Q: What is the target?

A: It is a DUF503 domain-containing protein from Chloroflexota, possibly just one domain of it. The binder is a 72-residue helical minibinder.

Q: These are the starting sequences.

Target: MIVSVCKLFLILPSRSLKDKRRIVRSLTEKAASRFRISVSEVDSNDVPAAAVIGMSSVSSESRHANSIIDRAIEFIQAERPDIEMMDVERETLTGF

Binder: MKKKTKKELKAELKQTRKDIKDFAAAMVIVGQHIKARGGKDETLKKIFPQYAQLYPNALAEEKRLEREIAEA

Co-folded model of the target and the binder:
């Protein structure tokens, strides 16, 4: 079994922490529901225009686990084309 | 809402049972890596509770689908 982990570093059109919370919650809930994966805000900060989203998928095959994450990234970009994706960090975990 | 066929429900049940196994494995693997990193990986510590929620939700979905198939 393979766990794919991803951190997305995002620039948001939000000017308040309230707006950021609303945008991030909407994206994380929709992506988690659509792909049945772990999606949540990580590395929380007090900057309204910046957010980090952590995502994780699981599969017996690393190609499939990574494909789920790729599709989730595409979904986020399609859902909110006004968000800029500054960086994407990826990691693959295996059991011990 | 559109009624699903028995065949569609059985396909959903098969996928839900796969998800149950996958989410259980994900909790084990993520938990192992959190421990190996000294309990300090804040990203993995955010990921783990999501799987801990997905797992029982999938168990509940399995039972819902089993009832719907029995009644179809």
């Amino acid at each position: 079994m393979i766990v794919s982990v991803c951190k997305l570093f995002l620039i948001l059109p939000s000017r308040s922490l309230k707006d950021k919370r609303r945008i991030v919650r909407s994206l994380t809930e929709k992506a988690a529901s659509r792909f049945r994966i772990s999606v949540s805000e990580v590395d929380s900060n007090d900057v309204p225009a910046a957010a980090v989203i952590g995502m994780s998928s699981v599969s017996s095959e690393s190609r499939h686990a990574n494909s789920i994450i790729d599709r989730a990234i595409e979904f986020i970009q399609a859902e909110r084309p006004d968000i800029e994706m500054m960086d994407v960090e990826r990691e693959t975990l295996t059991g011990f | 809402m559109k009624k699903k066929t028995k065949k569609e429900l059985k396909a959903e049940l098969k996928q839900t049972r796969k998800d149950i196994k996958d989410f259980a494995a994900a909790m084990v693997i993520v938990g192992q890596h959190i421990k190996a990193r000294g309990g300090k990986d804040e990203t993995l510590k955010k990921i783990f509770p999501q799987y801990a929620q997905l797992y029982p939700n999938a168990l509940a979905e399995e039972k819902r689908l089993e009832r719907e198939i029995a009644e179809a």

Where do they meet?

A: The binder's two helices lie across target strands bearing V3, V5, S38, S56, V58 and L93, bordered by loop residues M1, R36 and F96. Every structure and outcome here is a computed prediction, with no assay behind it.

Q: Taking the starting binder as the reference, would E12D+D22N hurt how it sticks?

A: No, it should help, according to the prediction, and this variant becomes the reference. Position 12 makes no steady contact either way, and N22 rests against the target's M1 and V58 as D22 does. Shedding a charge beside these nonpolar residues may help, but neither substitution is tested alone.

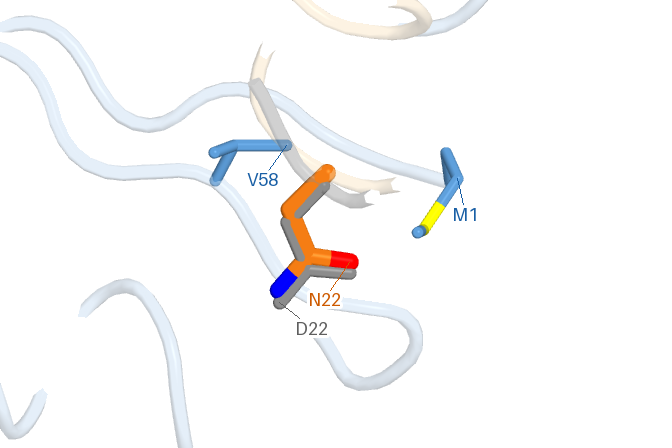
Binder substitution D22N beside target M1 and V58, with the old side chain gray, the new one orange and target residues blue. Each close-up shows one of several predicted models, with close polar atoms joined by dashes; the description keeps to bonds found in a majority of the models.

Q: Does Q50H+I69V improve binding, or is it a liability?

A: It's a predicted liability. In helix 2, Q50 leans on the target's S38, while H50 also hydrogen-bonds to it and to the backbone of V39. However, binder Y51 loses its bond to the backbone of target S57. Position 69 is away from the interface, and the contacts don't settle which substitution is costly.

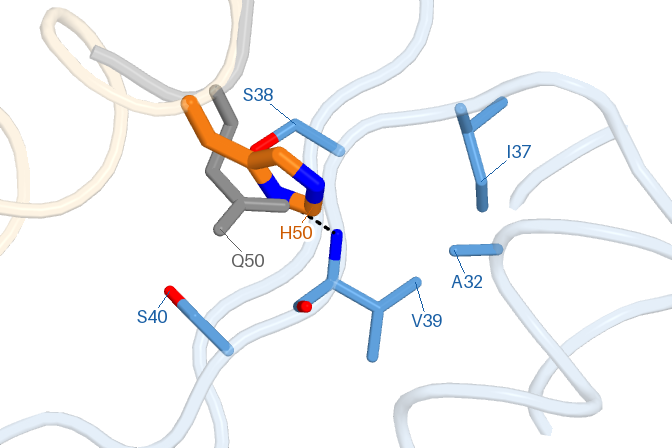
Q50H with target A32, I37, S38, V39 and S40.

Q: If Q15L+Q50H were adopted, would it be worth keeping?

A: No, predicted binding declines sharply. Q15 in helix 1 lies against the target's R36, which leucine only grazes. H50 again bonds to target S38, but binder A26 and I29 lose touch with target V58 and T94, respectively, suggesting that helix 1 sits less well.

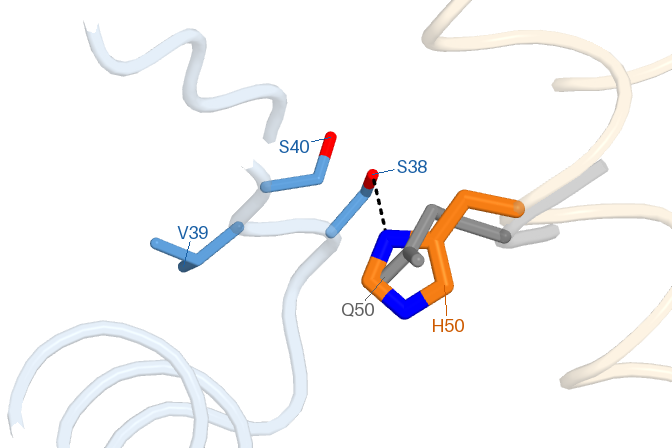
Q50H with target S38, V39 and S40.

Q: Would A25I+Q50H hurt the binder's hold?

A: Yes, it's predicted to hurt badly, and the binder can't be placed reliably. In the reference, A25 sits against the target's M1. A branched isoleucine might crowd that spot, though there are no trustworthy new contacts to check.

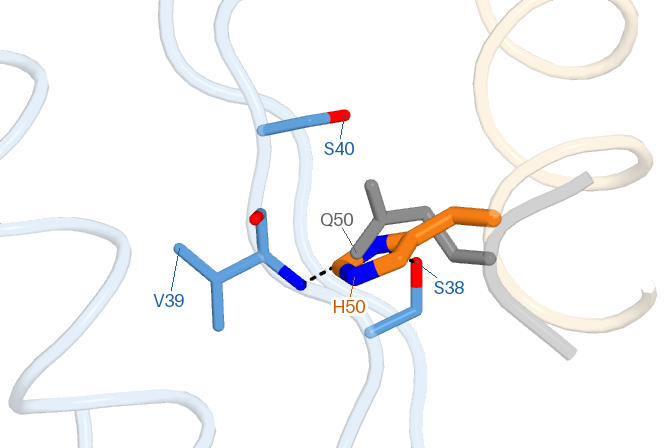
Q50H near target S38, V39 and S40.

Q: Is A26L+Q50Y an improvement or a liability?

A: It's a large predicted liability, with no dependable binding position. Binder A26 nestles against target V58, and Q50 against target S38. Both replacements are bulkier, so either might push the helices off the strands.

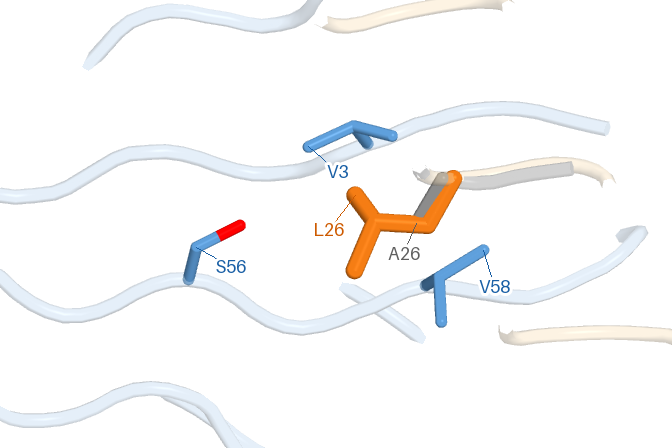
A26L near target V3, S56 and V58, with the variant overlaid on the reference's pose.

Q: Would F23H+A36T be worth keeping?

A: No, computed binding falls steeply, and the binder's placement is uncertain. In the reference, F23 brushes the target's R36 and V58, and binder A36 meets target F96. Both substitutions add polarity to helix 1, and threonine favors helices less than alanine, so folding or fit could suffer.

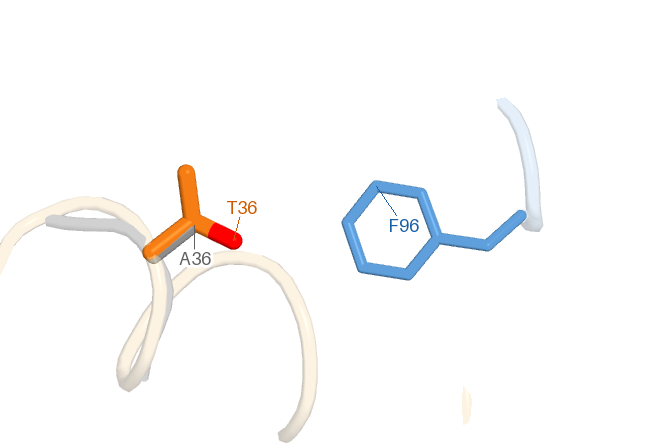
A36T near target F96.

Q: Would P49A+Q50H+Q53L hurt binding?

A: No, it's predicted to help, and this becomes the reference. Where Q50 only leans on target S38, H50 hydrogen-bonds to it and to the V39 backbone. Binder T43 gains a hydrogen bond to target K7, although binder Y51 loses the one to target S57.

Positions 49 and 53 make no steady contact before or after. H50 forms the same bonds in the less favorable Q50H+I69V, so those bonds alone don't explain the gain. Replacing proline with alanine may steady helix 2, but the credit belongs to the set.

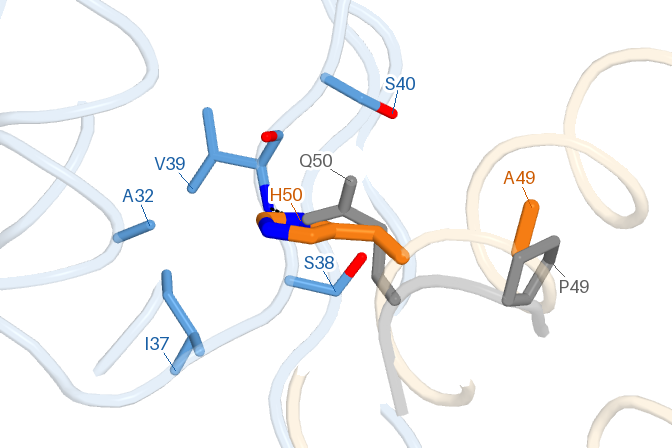
Q50H and P49A with target A32, I37, S38, V39 and S40.

Q: Does Q15Y+N22V+I47M improve binding, or is it a liability?

A: It's a major liability in the prediction. Y15 and V22 keep their predecessors' contacts with target R36 and V58. I47 touches target S56 and bonds through its backbone to S38, whereas the longer M47 turns toward V5 and G54. Binder D19 and F23 also fit less closely against target R36, so the disturbance spans both helices.

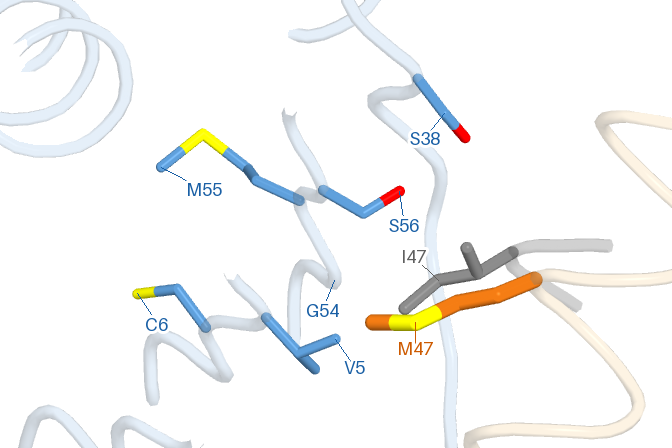
I47M with target V5, C6, S38, G54, M55 and S56.

Q: If F23Q+I29V were adopted, would it be worth keeping?

A: No, modelled binding declines. F23 now rests on the target's R36 in the reference, and glutamine gives that up. Binder I29 spans target M1, V3, L93, T94 and G95, but the shorter valine misses M1. Both changes remove nonpolar surface, which may explain the decline.

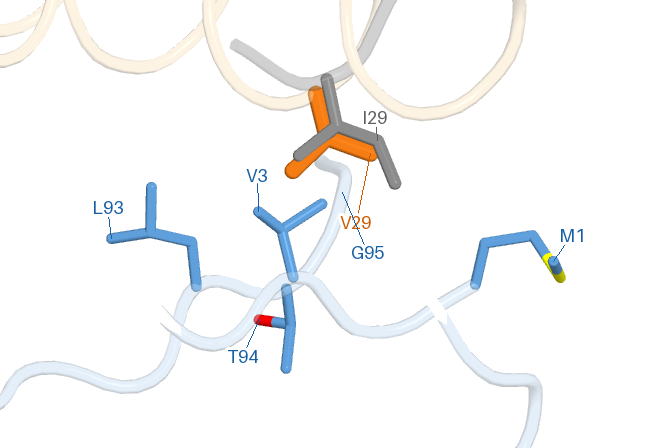
I29V with target M1, V3, L93, T94 and G95.

Q: Would I29V+H33I+Y51Q hurt how the binder sticks?

A: Yes, it's predicted to hurt greatly, leaving no credible docked arrangement. Besides shortening I29, this removes two binder rings that combine close fit with hydrogen bonding. H33 touches target L93 and F96 and bonds to the T94 backbone, while Y51 lies on target S38 and S56 and bonds to the latter. The share of each loss is unknown.

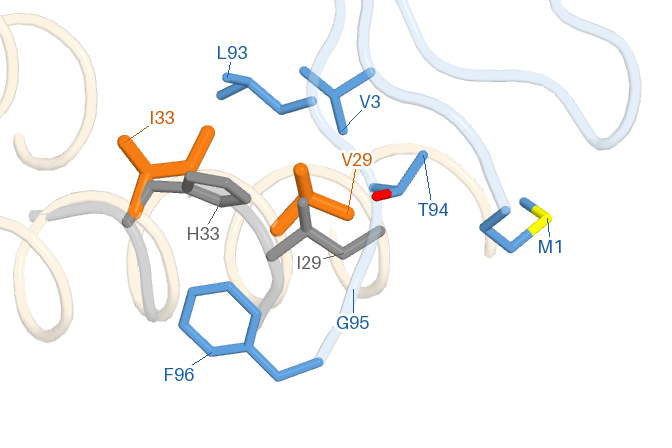
I29V and H33I near target M1, V3, L93, T94, G95 and F96, with the variant overlaid on the reference's pose.

Q: Does D19E+H33K help binding, or is it a liability?

A: It's a serious predicted liability. E19 preserves D19's salt bridge to target R36. K33 keeps target L93 but loses histidine's hold on T94 and F96, and binder Q32 and A36 lose contacts with F96 too. That suggests a flexible lysine can't support the target's tail as the ring does, though D19E may contribute.

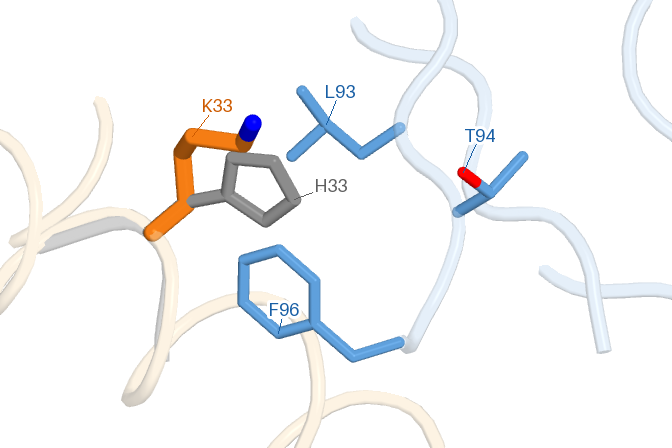
H33K with target L93, T94 and F96.

Q: Would F23Y+Q32L+K46D be worth adopting?

A: No, binding is expected to decline. Y23 only skims target R36, where F23 makes firmer contact. L32 lacks glutamine's hydrogen bond to the target's F96 backbone, and binder H33 and A36 also leave F96. D46 still touches target V42 and gains a bond to the backbone of target D43, but the two aspartates probably repel.

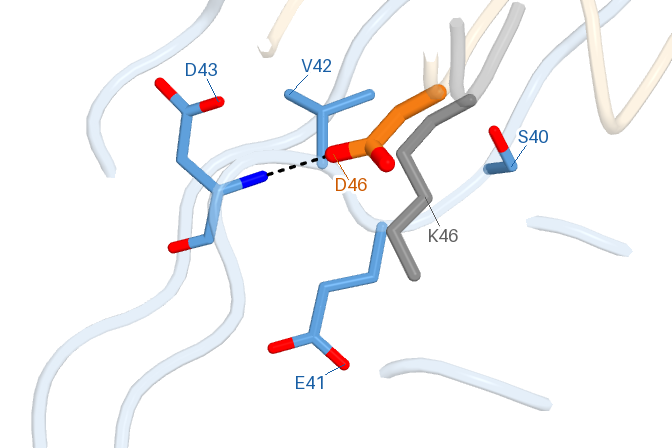
K46D with target S40, E41, V42 and D43.

Q: Would F23Q+T43I+K46R hurt binding?

A: Yes, it's predicted to hurt considerably. Q23 again leaves target R36. Binder I43 touches target K7 but has no hydroxyl to keep threonine's hydrogen bond, while R46 meets target V42 as lysine does. Binder I47 also loses target S38 and S56, hinting that helix 2 shifts.

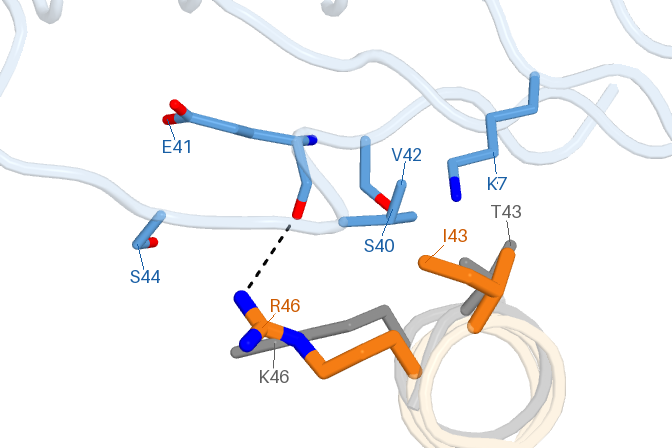
T43I and K46R with target K7, S40, E41, V42 and S44.

Q: Is T43F+I47T a gain or a liability?

A: It's a large computed liability. Binder F43 spreads over target V5, C6, K7, V42 and G54 but forfeits the hydrogen bond to K7. The smaller T47 hardly reaches target S38 and S56, which I47 engages. Broader coverage at one position apparently doesn't repay these losses.

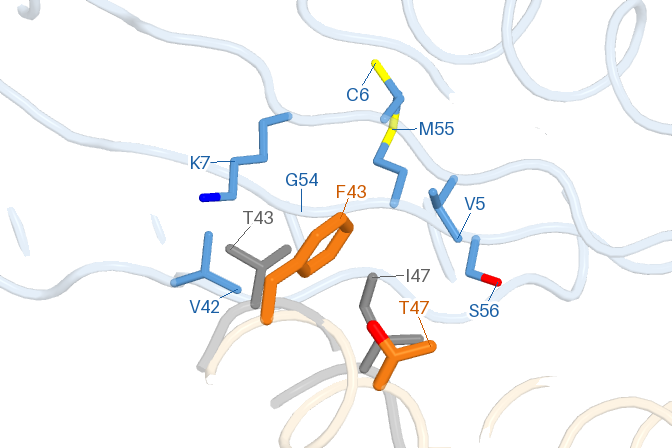
T43F and I47T with target V5, C6, K7, V42, G54, M55 and S56.

Q: If R37Q+Y51L were adopted, would it be worth keeping?

A: No, predicted binding drops markedly. Neutral Q37 loses the binder arginine's salt bridge to target E91. L51 still touches target S38, but it can't make tyrosine's hydrogen bonds to the side chain and backbone of S56. Either loss could be responsible.

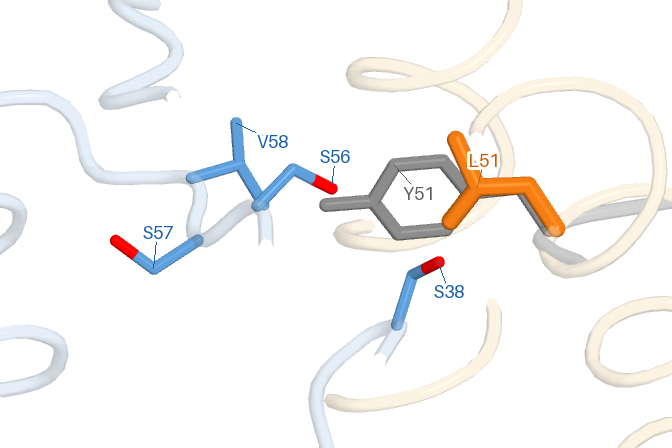
Y51L with target S38, S56, S57 and V58.

Q: Would Q15L+V30G hurt the binder's grip?

A: Yes, it's predicted to hurt. L15 again has little contact with target R36, and binder F23 slips off it too. G30 loses valine's light touch on target V3 and L93, and glycine may loosen helix 1. Binder F48 newly reaches target V3 and V5, evidently without compensating.

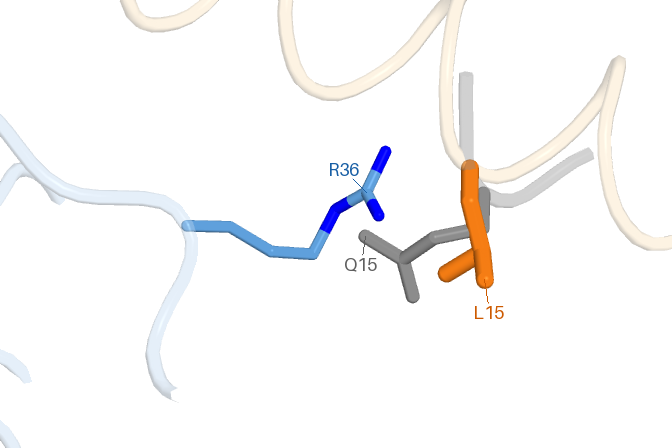
Q15L beside target R36.

Q: Does D19Q+A26F+R37N improve binding, or is it a liability?

A: It's a severe predicted liability, and no reliable complex emerges. The variant removes the binder charges that pair with target R36 and E91, and puts a large ring where A26 meets target V58. As with A26L, crowding is plausible but unproven.

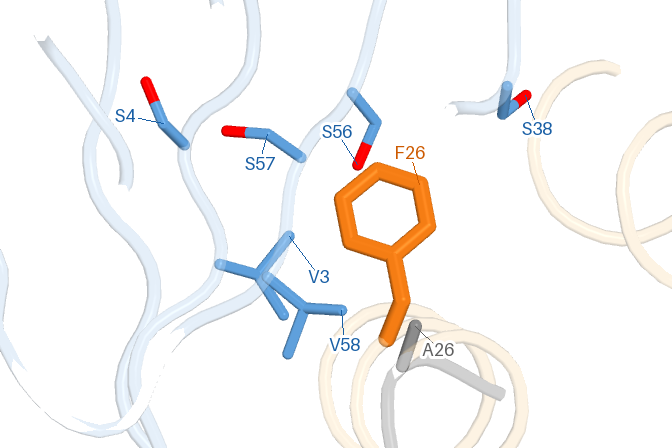
A26F near target V3, S4, S38, S56, S57 and V58, with the variant overlaid on the reference's pose.

Q: Would I29F+R37H be worth keeping?

A: No, modelled binding declines substantially. F29 keeps most of isoleucine's partners but misses target L93, and binder Q32 loses its bond to the target's F96 backbone. H37, shorter than arginine and mostly uncharged, makes no salt bridge to target E91. Shape and charge may both matter.

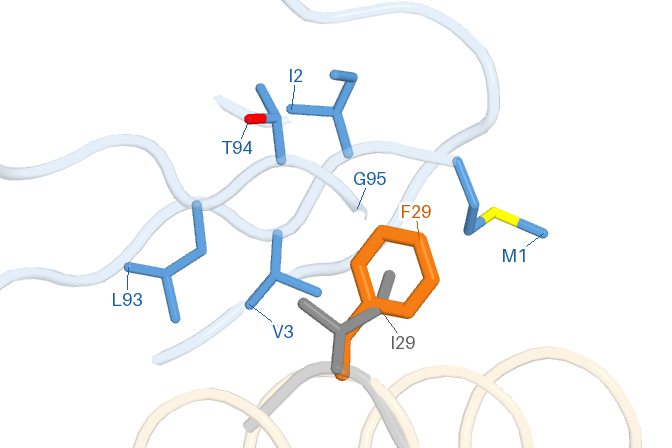
I29F with target M1, I2, V3, L93, T94 and G95.

Q: Which design comes out best overall?

A: The one carrying E12D+D22N+P49A+Q50H+Q53L. Its predicted binding is far better than the starting binder's, and its interface is modelled with confidence.

Final binder: MKKKTKKELKADLKQTRKDIKNFAAAMVIVGQHIKARGGKDETLKKIFAHYALLYPNALAEEKRLEREIAEA

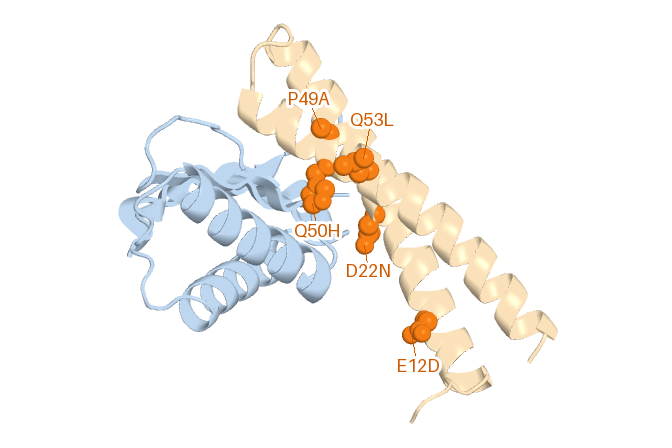
The whole final complex, with the target pale blue, the binder pale orange and side chains that differ from the start as orange spheres.

Q: What does this target want from a binder?

A: On helix 1, the predictions favor a branched nonpolar I29 between the target's two ends, with Q32 and H33 hydrogen-bonding to the backbone of its tail. Small alanines at binder positions 25, 26 and 36 fit against target M1, V58 and F96, with neutral N22 also beside V58. Binder D19, flanked by Q15 and F23, pairs with target R36, and binder R37 with target E91.

On helix 2, they favor nonpolar L44 and I47 over the strands, and hydrogen-bonding side chains alongside: T43 for target K7, H50 for S38 and V39, and Y51 for S56. H50 is favored only in the company of A49 and L53.

They disfavor enlarging those alanines, resizing I29 or I47, removing the salt bridges, replacing the rings of F23, H33 or Y51, and placing an acid near target D43. Because every variant combines substitutions, these preferences for single positions remain inferences.